Shaping a minibinder against a bacterial peroxiredoxin

The target is a peroxiredoxin family protein from Intrasporangiaceae, or possibly one domain of it.

Target sequence: MLPNGSPFPQLSLPTPGGDELVLPAATQGGYAVVLVYRGAWCPYCVGQLRSFATRHDLLMAENITTVALSADSRATARQTVQDLHIPFAVGCEADVPKVAKALECYTDPDMTFFQSSGFVLDTDGNIMLSLYSSGPIGRLGPADVSGFVNRRRDKNGATAS

The binder is a minibinder of 88 residues.

Starting sequence: MKEEIAKLLGYEIIKIEGNKVEAKGIDGESDLTFYLDPDDVYGEFKFKKPVSKEKAEKKVERLRKKYKDVIVMKNSRDPNSYSIIVEL

This is the structural model for those sequences.
Amino acid sequence: MLPNGSPFPQLSLPTPGGDELVLPAATQGGYAVVLVYRGAWCPYCVGQLRSFATRHDLLMAENITTVALSADSRATARQTVQDLHIPFAVGCEADVPKVAKALECYTDPDMTFFQSSGFVLDTDGNIMLSLYSSGPIGRLGPADVSGFVNRRRDKNGATAS
Amino acid sequence: MKEEIAKLLGYEIIKIEGNKVEAKGIDGESDLTFYLDPDDVYGEFKFKKPVSKEKAEKKVERLRKKYKDVIVMKNSRDPNSYSIIVEL
């Protein structure tokens, strides 16, 4: 697994809107949660994405940006963004063998999709927390991400003050 | 709340395991599995045959009278399946 304190691997993925999602650069200057999801066919993943979508403004007020990525086609990712009203960037068409090797994510046996993983990044794009699932369940939630970041921010603030 | 959500969707609960609910449609056309978390519900309708999104959307009409944020989304790989997400 990727060690805490190390930089998040450099990744570039298309998005349904036509822009590239470039990580970790896209989130520098703020904290981030990177959601690696199995696909729009997975109800657990759809639930996770919606949960982060509905709490996006609260997370942004805490200087936490959400991004997500999967191997879904551009068309499937576009429909997912529309159906779930996702306000954050969703990378699509990921090269599963290459990206899973870089992130050390589990995949299906044929390497056609990622198993669920999540990463919390600091303001410099370094890993604060990684969560890896080998199967359909086990993923970050927005309340856990908020609490985790704020506890560390509180520790830094207490030390500075 | 599990019982109320299943009832409003038209399903009879057959099994509860923690926050997971398994239910059968009263109309016999579909099964439902959902999870009740503190702030949301997420689950899956599994129909015996493919149905339109409009027909799946009708399943949530009664639920939408009580909950403002109810999403139904077609499964991208299974034509018999729709996801449901509810913000509580």

The site is largely helical. It runs from the target's loop residues A40 and W41 along the helix bearing P43, Y44, V46, G47, R50, S51, T54 and R55, with T80, D83 and L84 nearby. The binder meets it with strands and loops. Every structure and binding outcome here is a prediction, with no experiment behind it. Each variant is built on the running best and compared with it.

Is the I71→D variant a tighter or a looser binder? Prediction: much looser. Binder I71 sits on a strand and packs against the target's R50 and L84, while the aspartate variant has no reliable pose. An acid beside an arginine looks attractive, but it probably costs too much to bury a charge against leucine and the hydrocarbon stem of R50.

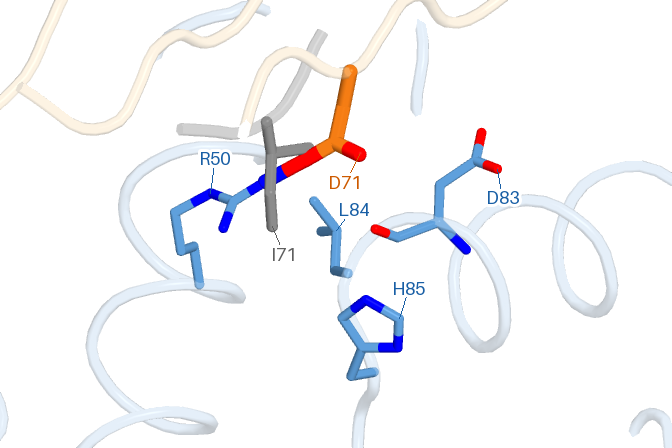
I71→D near target R50, D83, L84 and H85, with the old side chain gray, the new one orange and target residues blue. Here and below, any dashes link polar atoms that lie close in one sampled model; the text follows the consensus of the predictions, so the two can differ.

What does R77→P do to binding? Prediction: it weakens it greatly. R77, in a binder loop, lies against target W41, and with proline there is no convincing complex. Arginine can lay its flat, charged end over a tryptophan ring. Proline cannot, and it may also distort the loop through which binder N75 and S76 hydrogen bond to the W41 backbone.

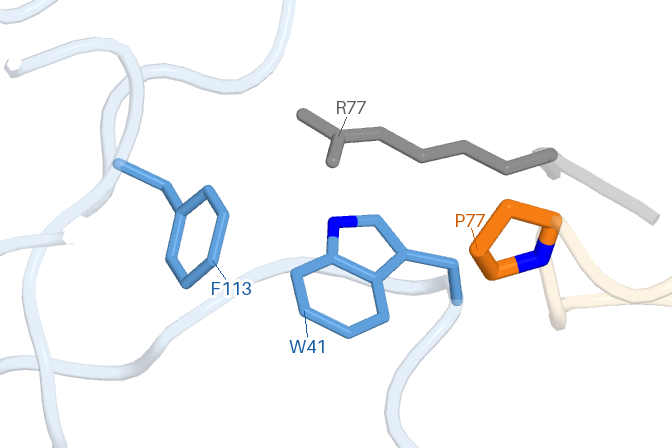
R77→P beside target W41 and F113.

Is D69→Q + N75→I + R77→F a better binder than the running best? Prediction: no, a far poorer one. Binder D69 loses the charge for its salt bridge to target R50, N75 loses the amide suited to bonding with the W41 backbone, and R77 changes against the W41 ring. No dependable pose emerges, and any of the three could be responsible.

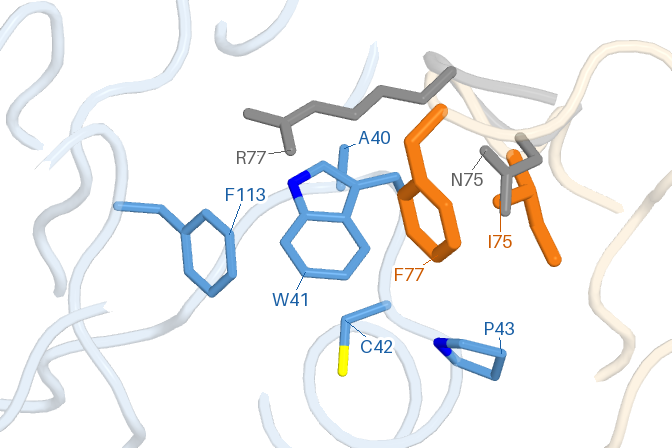
N75→I and R77→F laid onto the earlier pose, near target A40, W41, P43 and F113.

With E44→A, would the binder hold on more firmly? Prediction: yes, more firmly. The binder's strand residue E44 packs against target P43. Alanine only grazes that proline, while binder I85 gains a contact with target G47. Removing a bulky, charged group from a nonpolar spot plausibly lets the sheet settle closer. This variant becomes the running best.

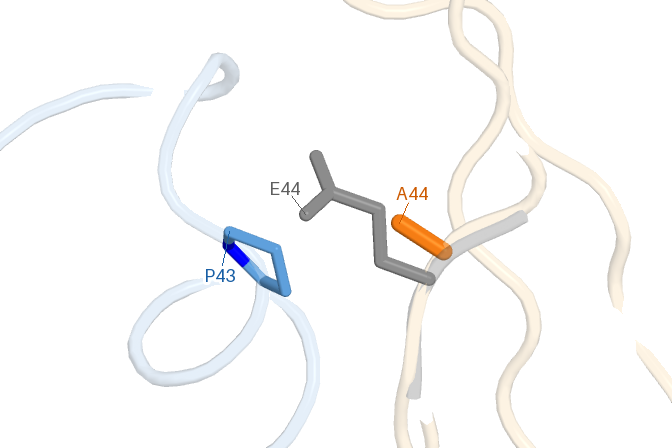
E44→A facing target P43.

Would switching to D69→N + I71→L + R77→D improve binding? Prediction: no, it is a major setback. The substitutions look mild at binder positions 69 and 71, but they neutralize the partner of target R50 and reshape the side chain against L84. The third puts an acid by the electron-rich ring of target W41. With no trustworthy pose, their effects cannot be separated.

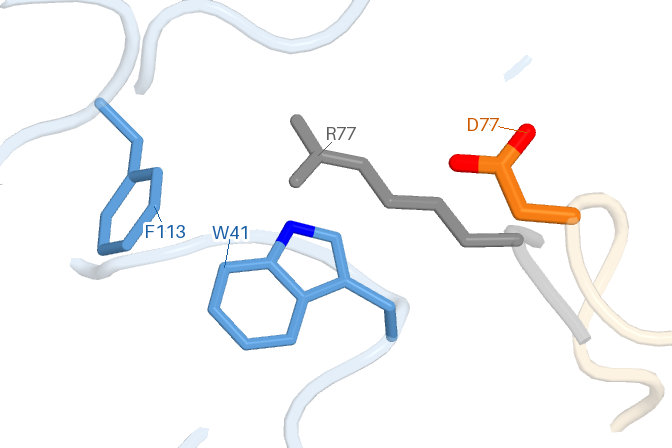
R77→D laid onto the earlier pose, beside target W41 and F113.

Is I71→V + I85→V + E87→A better, worse or the same? Prediction: better. All three sit on binder strands. V71 keeps target R50 but lets go of L84, and V85 keeps V46 and R50 but leaves G47. A87 gives up the glutamate's packing on T54 and its salt bridge to R55.

Elsewhere, binder D40 now pairs with target R55 and hydrogen bonds to S51, and the backbone of binder D39 bonds to R55. Smaller side chains may allow this new seating, though no single substitution can take the credit. All three are carried forward.

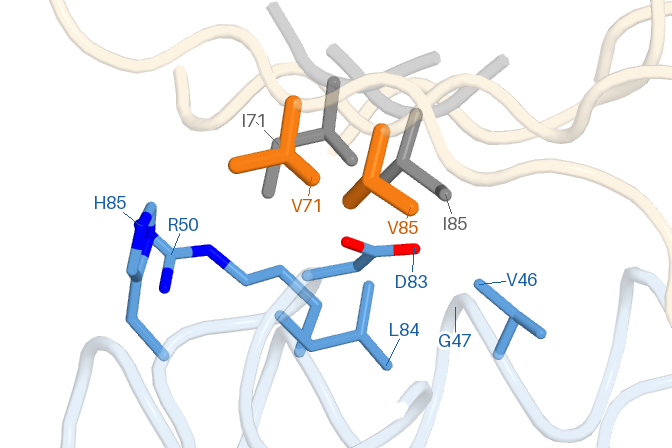
I71→V and I85→V among target V46, G47, R50 and L84.

Does D39→E make for a tighter or a looser binder? Prediction: looser. In this binder loop, D39 hydrogen bonds to target R55 through its backbone, and the longer glutamate trades that bond for a salt bridge. Binder D40 already offers R55 a charge, so a second may not repay the lost backbone bond.

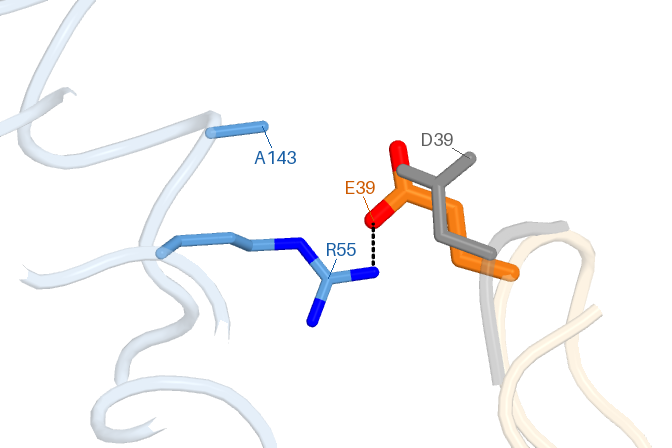
D39→E near target R55 and A143.

How does D39→S + R77→H + S83→I affect binding? Prediction: it is severely compromised. Beforehand, binder D39 bonds to target R55, R77 covers W41, and the small strand residue S83 touches V46. The variant finds no reliable placement. Isoleucine may crowd V46, or histidine may be too short for W41, but neither is tested alone.

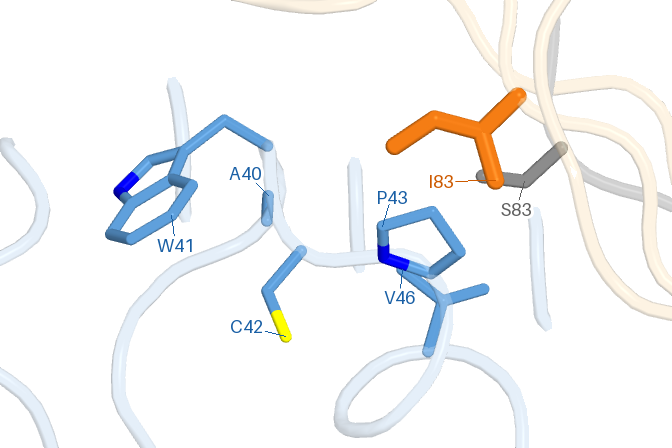
S83→I near target A40, W41, P43 and V46.

Does D40→H + D69→Y + R77→L outdo the running best? Prediction: no, it falls far behind. Binder D40 and D69 are the acids paired with target R55 and R50, and both disappear, along with the arginine against W41. No credible complex is modelled, which would fit two target arginines left without their counter-charges.

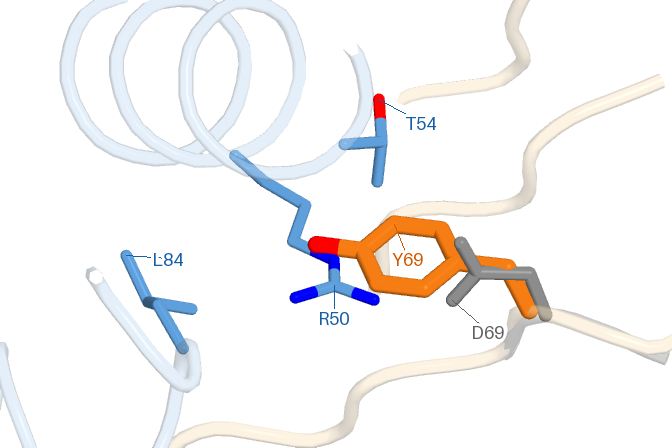
D69→Y laid onto the earlier pose, near target R50, T54 and L84.

Would D40→E + Y42→I + D69→G give a firmer grip? Prediction: no, a much weaker one. Binder position 40 keeps its charge but lengthens beside target S51 and R55. Position 42 loses the ring resting on target Y44 and G47, and glycine at 69 offers R50 nothing. The pose is too uncertain to show which matters most.

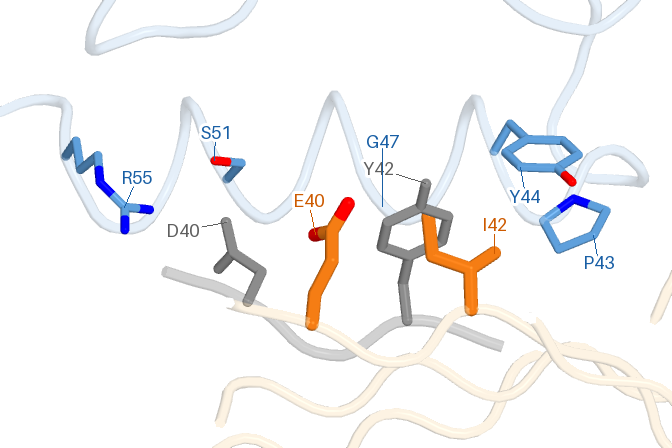
D40→E and Y42→I near target Y44, G47, S51 and R55.

Would moving to A44→Q + D69→E + M73→I be an improvement? Prediction: no, a large step back. The binder lands in a different pose. Q44 has no lasting contact where alanine met target P43, and E69 leaves R50 for S133 and the stretch from G135 to G138. Binder M73 had nestled among target A40, V46, T80, D83 and L84, whereas I73 meets only L131. A rigid, branched side chain may fit that pocket less well than flexible methionine, although the other substitutions could also drive the move.

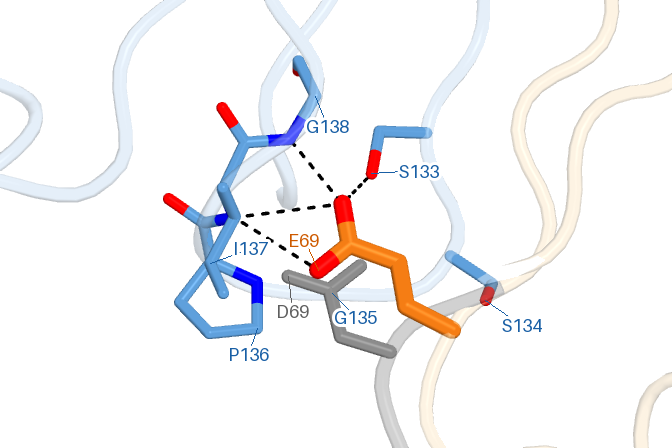
D69→E with the old binder laid onto the new pose, near target S133 and G135 to G138.

Where does Y35→H + V72→M + R77→D stand against the running best? Prediction: far worse. Binder Y35, on a strand, both packs against and hydrogen bonds to target Y44, while V72 has no regular target contact. No pose can be trusted afterwards. The shorter histidine may miss Y44, and R77→D again removes the arginine from W41.

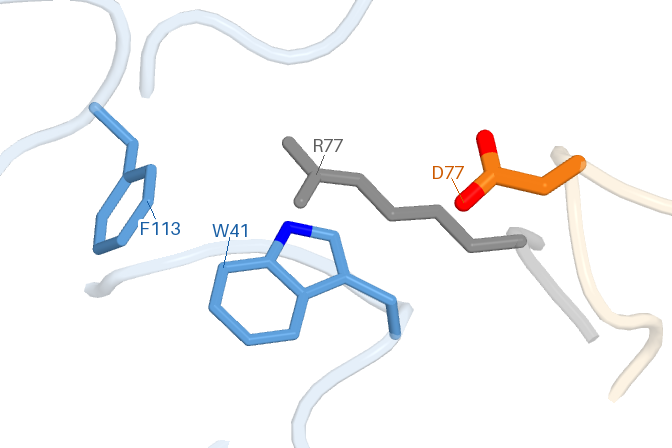
R77→D laid onto the earlier pose, with target W41 and F113.

Is Y42→M tighter or looser? Prediction: much looser. Methionine reaches the same target residues as binder Y42, namely Y44 and G47, but the pose shifts. Glycine leaves a flat patch on a helix, and a broad, rigid ring probably seats there better than a flexible chain.

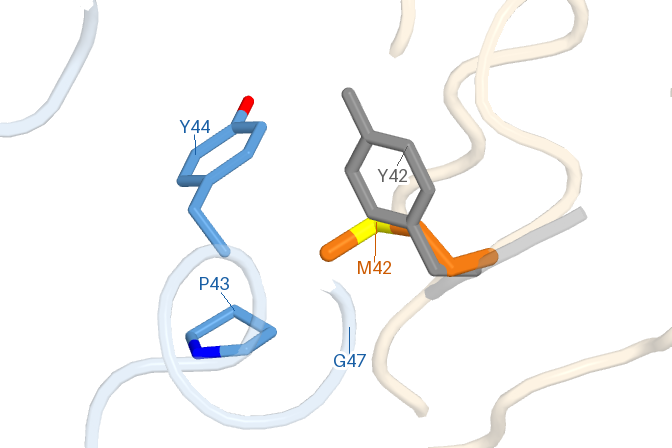
Y42→M against target P43, Y44 and G47.

What does D31→N + D39→E + A56→V do to binding? Prediction: it strengthens it. This time binder E39 keeps the backbone bond to target R55, and it also packs on A143 and hydrogen bonds to that residue's backbone. Binder D40 adds packing against target S51.

Position 31, on a binder strand, and position 56, in a binder helix, make no steady target contact before or after. Yet D39→E alone scores as a loss, so one or both presumably help, in a way the contacts do not explain. The trio becomes the running best.

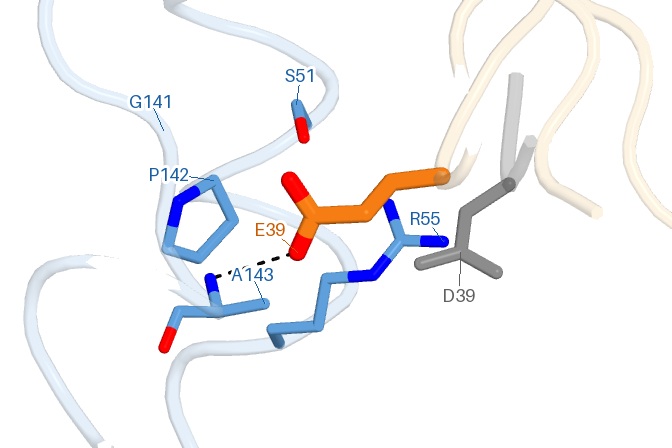
D39→E near target S51, R55, P142 and A143.

On this new background, is Y42→M the better binder? Prediction: no, it is far poorer. Methionine keeps target G47 but loses Y44. Binder D40 also stops packing on target S51, and binder M73 slips off A40. The tyrosine seems to help position the wider interface.

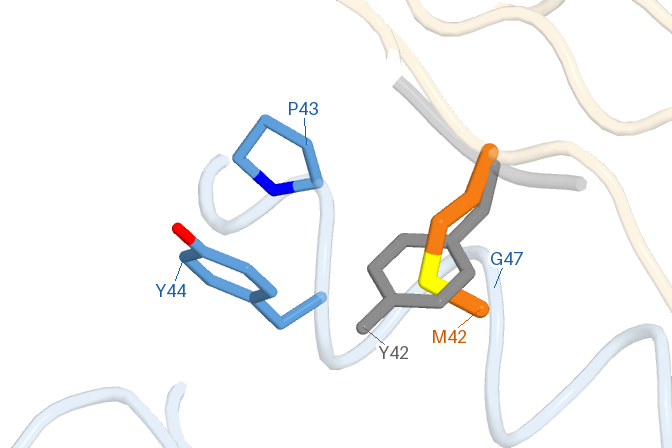
Y42→M with target P43, Y44 and G47.

With D37→N, would the binder hold more firmly? Prediction: no, far less firmly. Neither side chain at this binder strand position keeps a target contact. Even so, binder E39 loses its backbone bond to target R55, and D40 loses both its hydrogen bond and its packing with S51. The aspartate may organize the adjoining loop from within the binder.

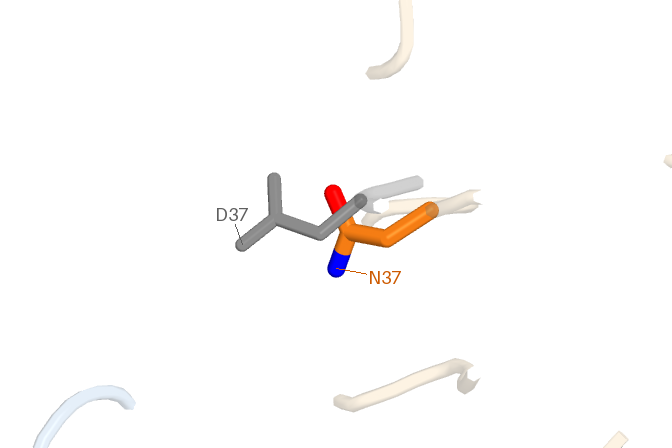
D37→N, with no target residue close enough to draw.

Would D37→N + Y42→M + A44→V improve on the running best? Prediction: no, it is a heavy setback. Binder N37 stays out of contact, V44 packs on target P43 as alanine did, and M42 moves from Y44 and G47 to P43 and Y44. Binder Y35 loses its hold on target Y44, and E39 its backbone bond to R55. The first two substitutions are each costly alone, so little can be concluded about valine.

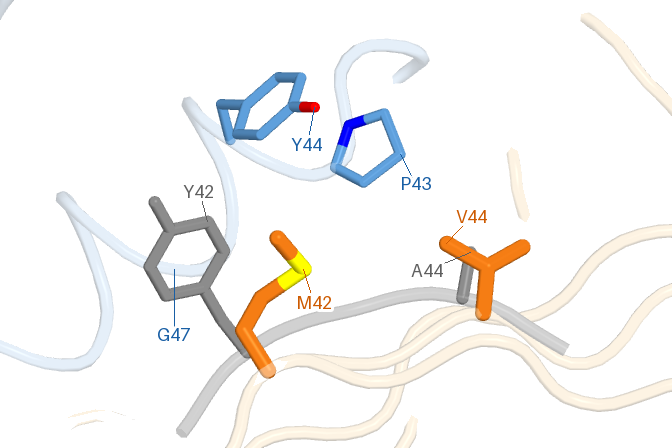
Y42→M and A44→V near target P43, Y44 and G47.

The best design overall carries D31→N + D39→E + E44→A + A56→V + I71→V + I85→V + E87→A. It is predicted to bind far better than the start, with a confidently modelled interface.

Final sequence: MKEEIAKLLGYEIIKIEGNKVEAKGIDGESNLTFYLDPEDVYGAFKFKKPVSKEKVEKKVERLRKKYKDVVVMKNSRDPNSYSIVVAL

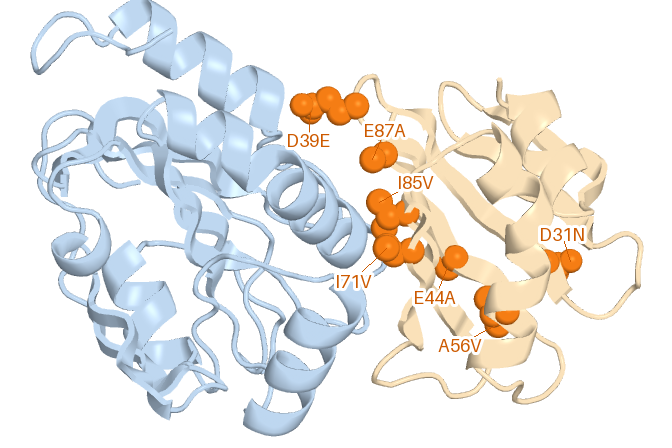
The final complex, with the target pale blue, the binder pale orange and the changed side chains as orange spheres.

For this target, the predictions favor a compact, mostly nonpolar center. Binder A44 sits at target P43, V71 and V85 at R50, and S83 and V85 at V46, while M73 reaches from A40 and V46 to T80, D83 and L84. Target Y44 is held by binder tyrosines 35 and 42, and W41 by the loop of N75, S76 and R77.

Around that center, the favored design matches charges: binder D69 with target R50, D40 with R55, and K53 with D83. Binder E39 reaches target A143, but is favored only in the company of D31→N + A56→V.

The predictions argue against an acid at binder position 71, a return to glutamate at 44, methionine at 42, proline at 77 and asparagine at 37, even though that last position makes no steady target contact. Every variant that replaces D69 or R77 also fares badly, so both look worth keeping, though D69 is never changed alone.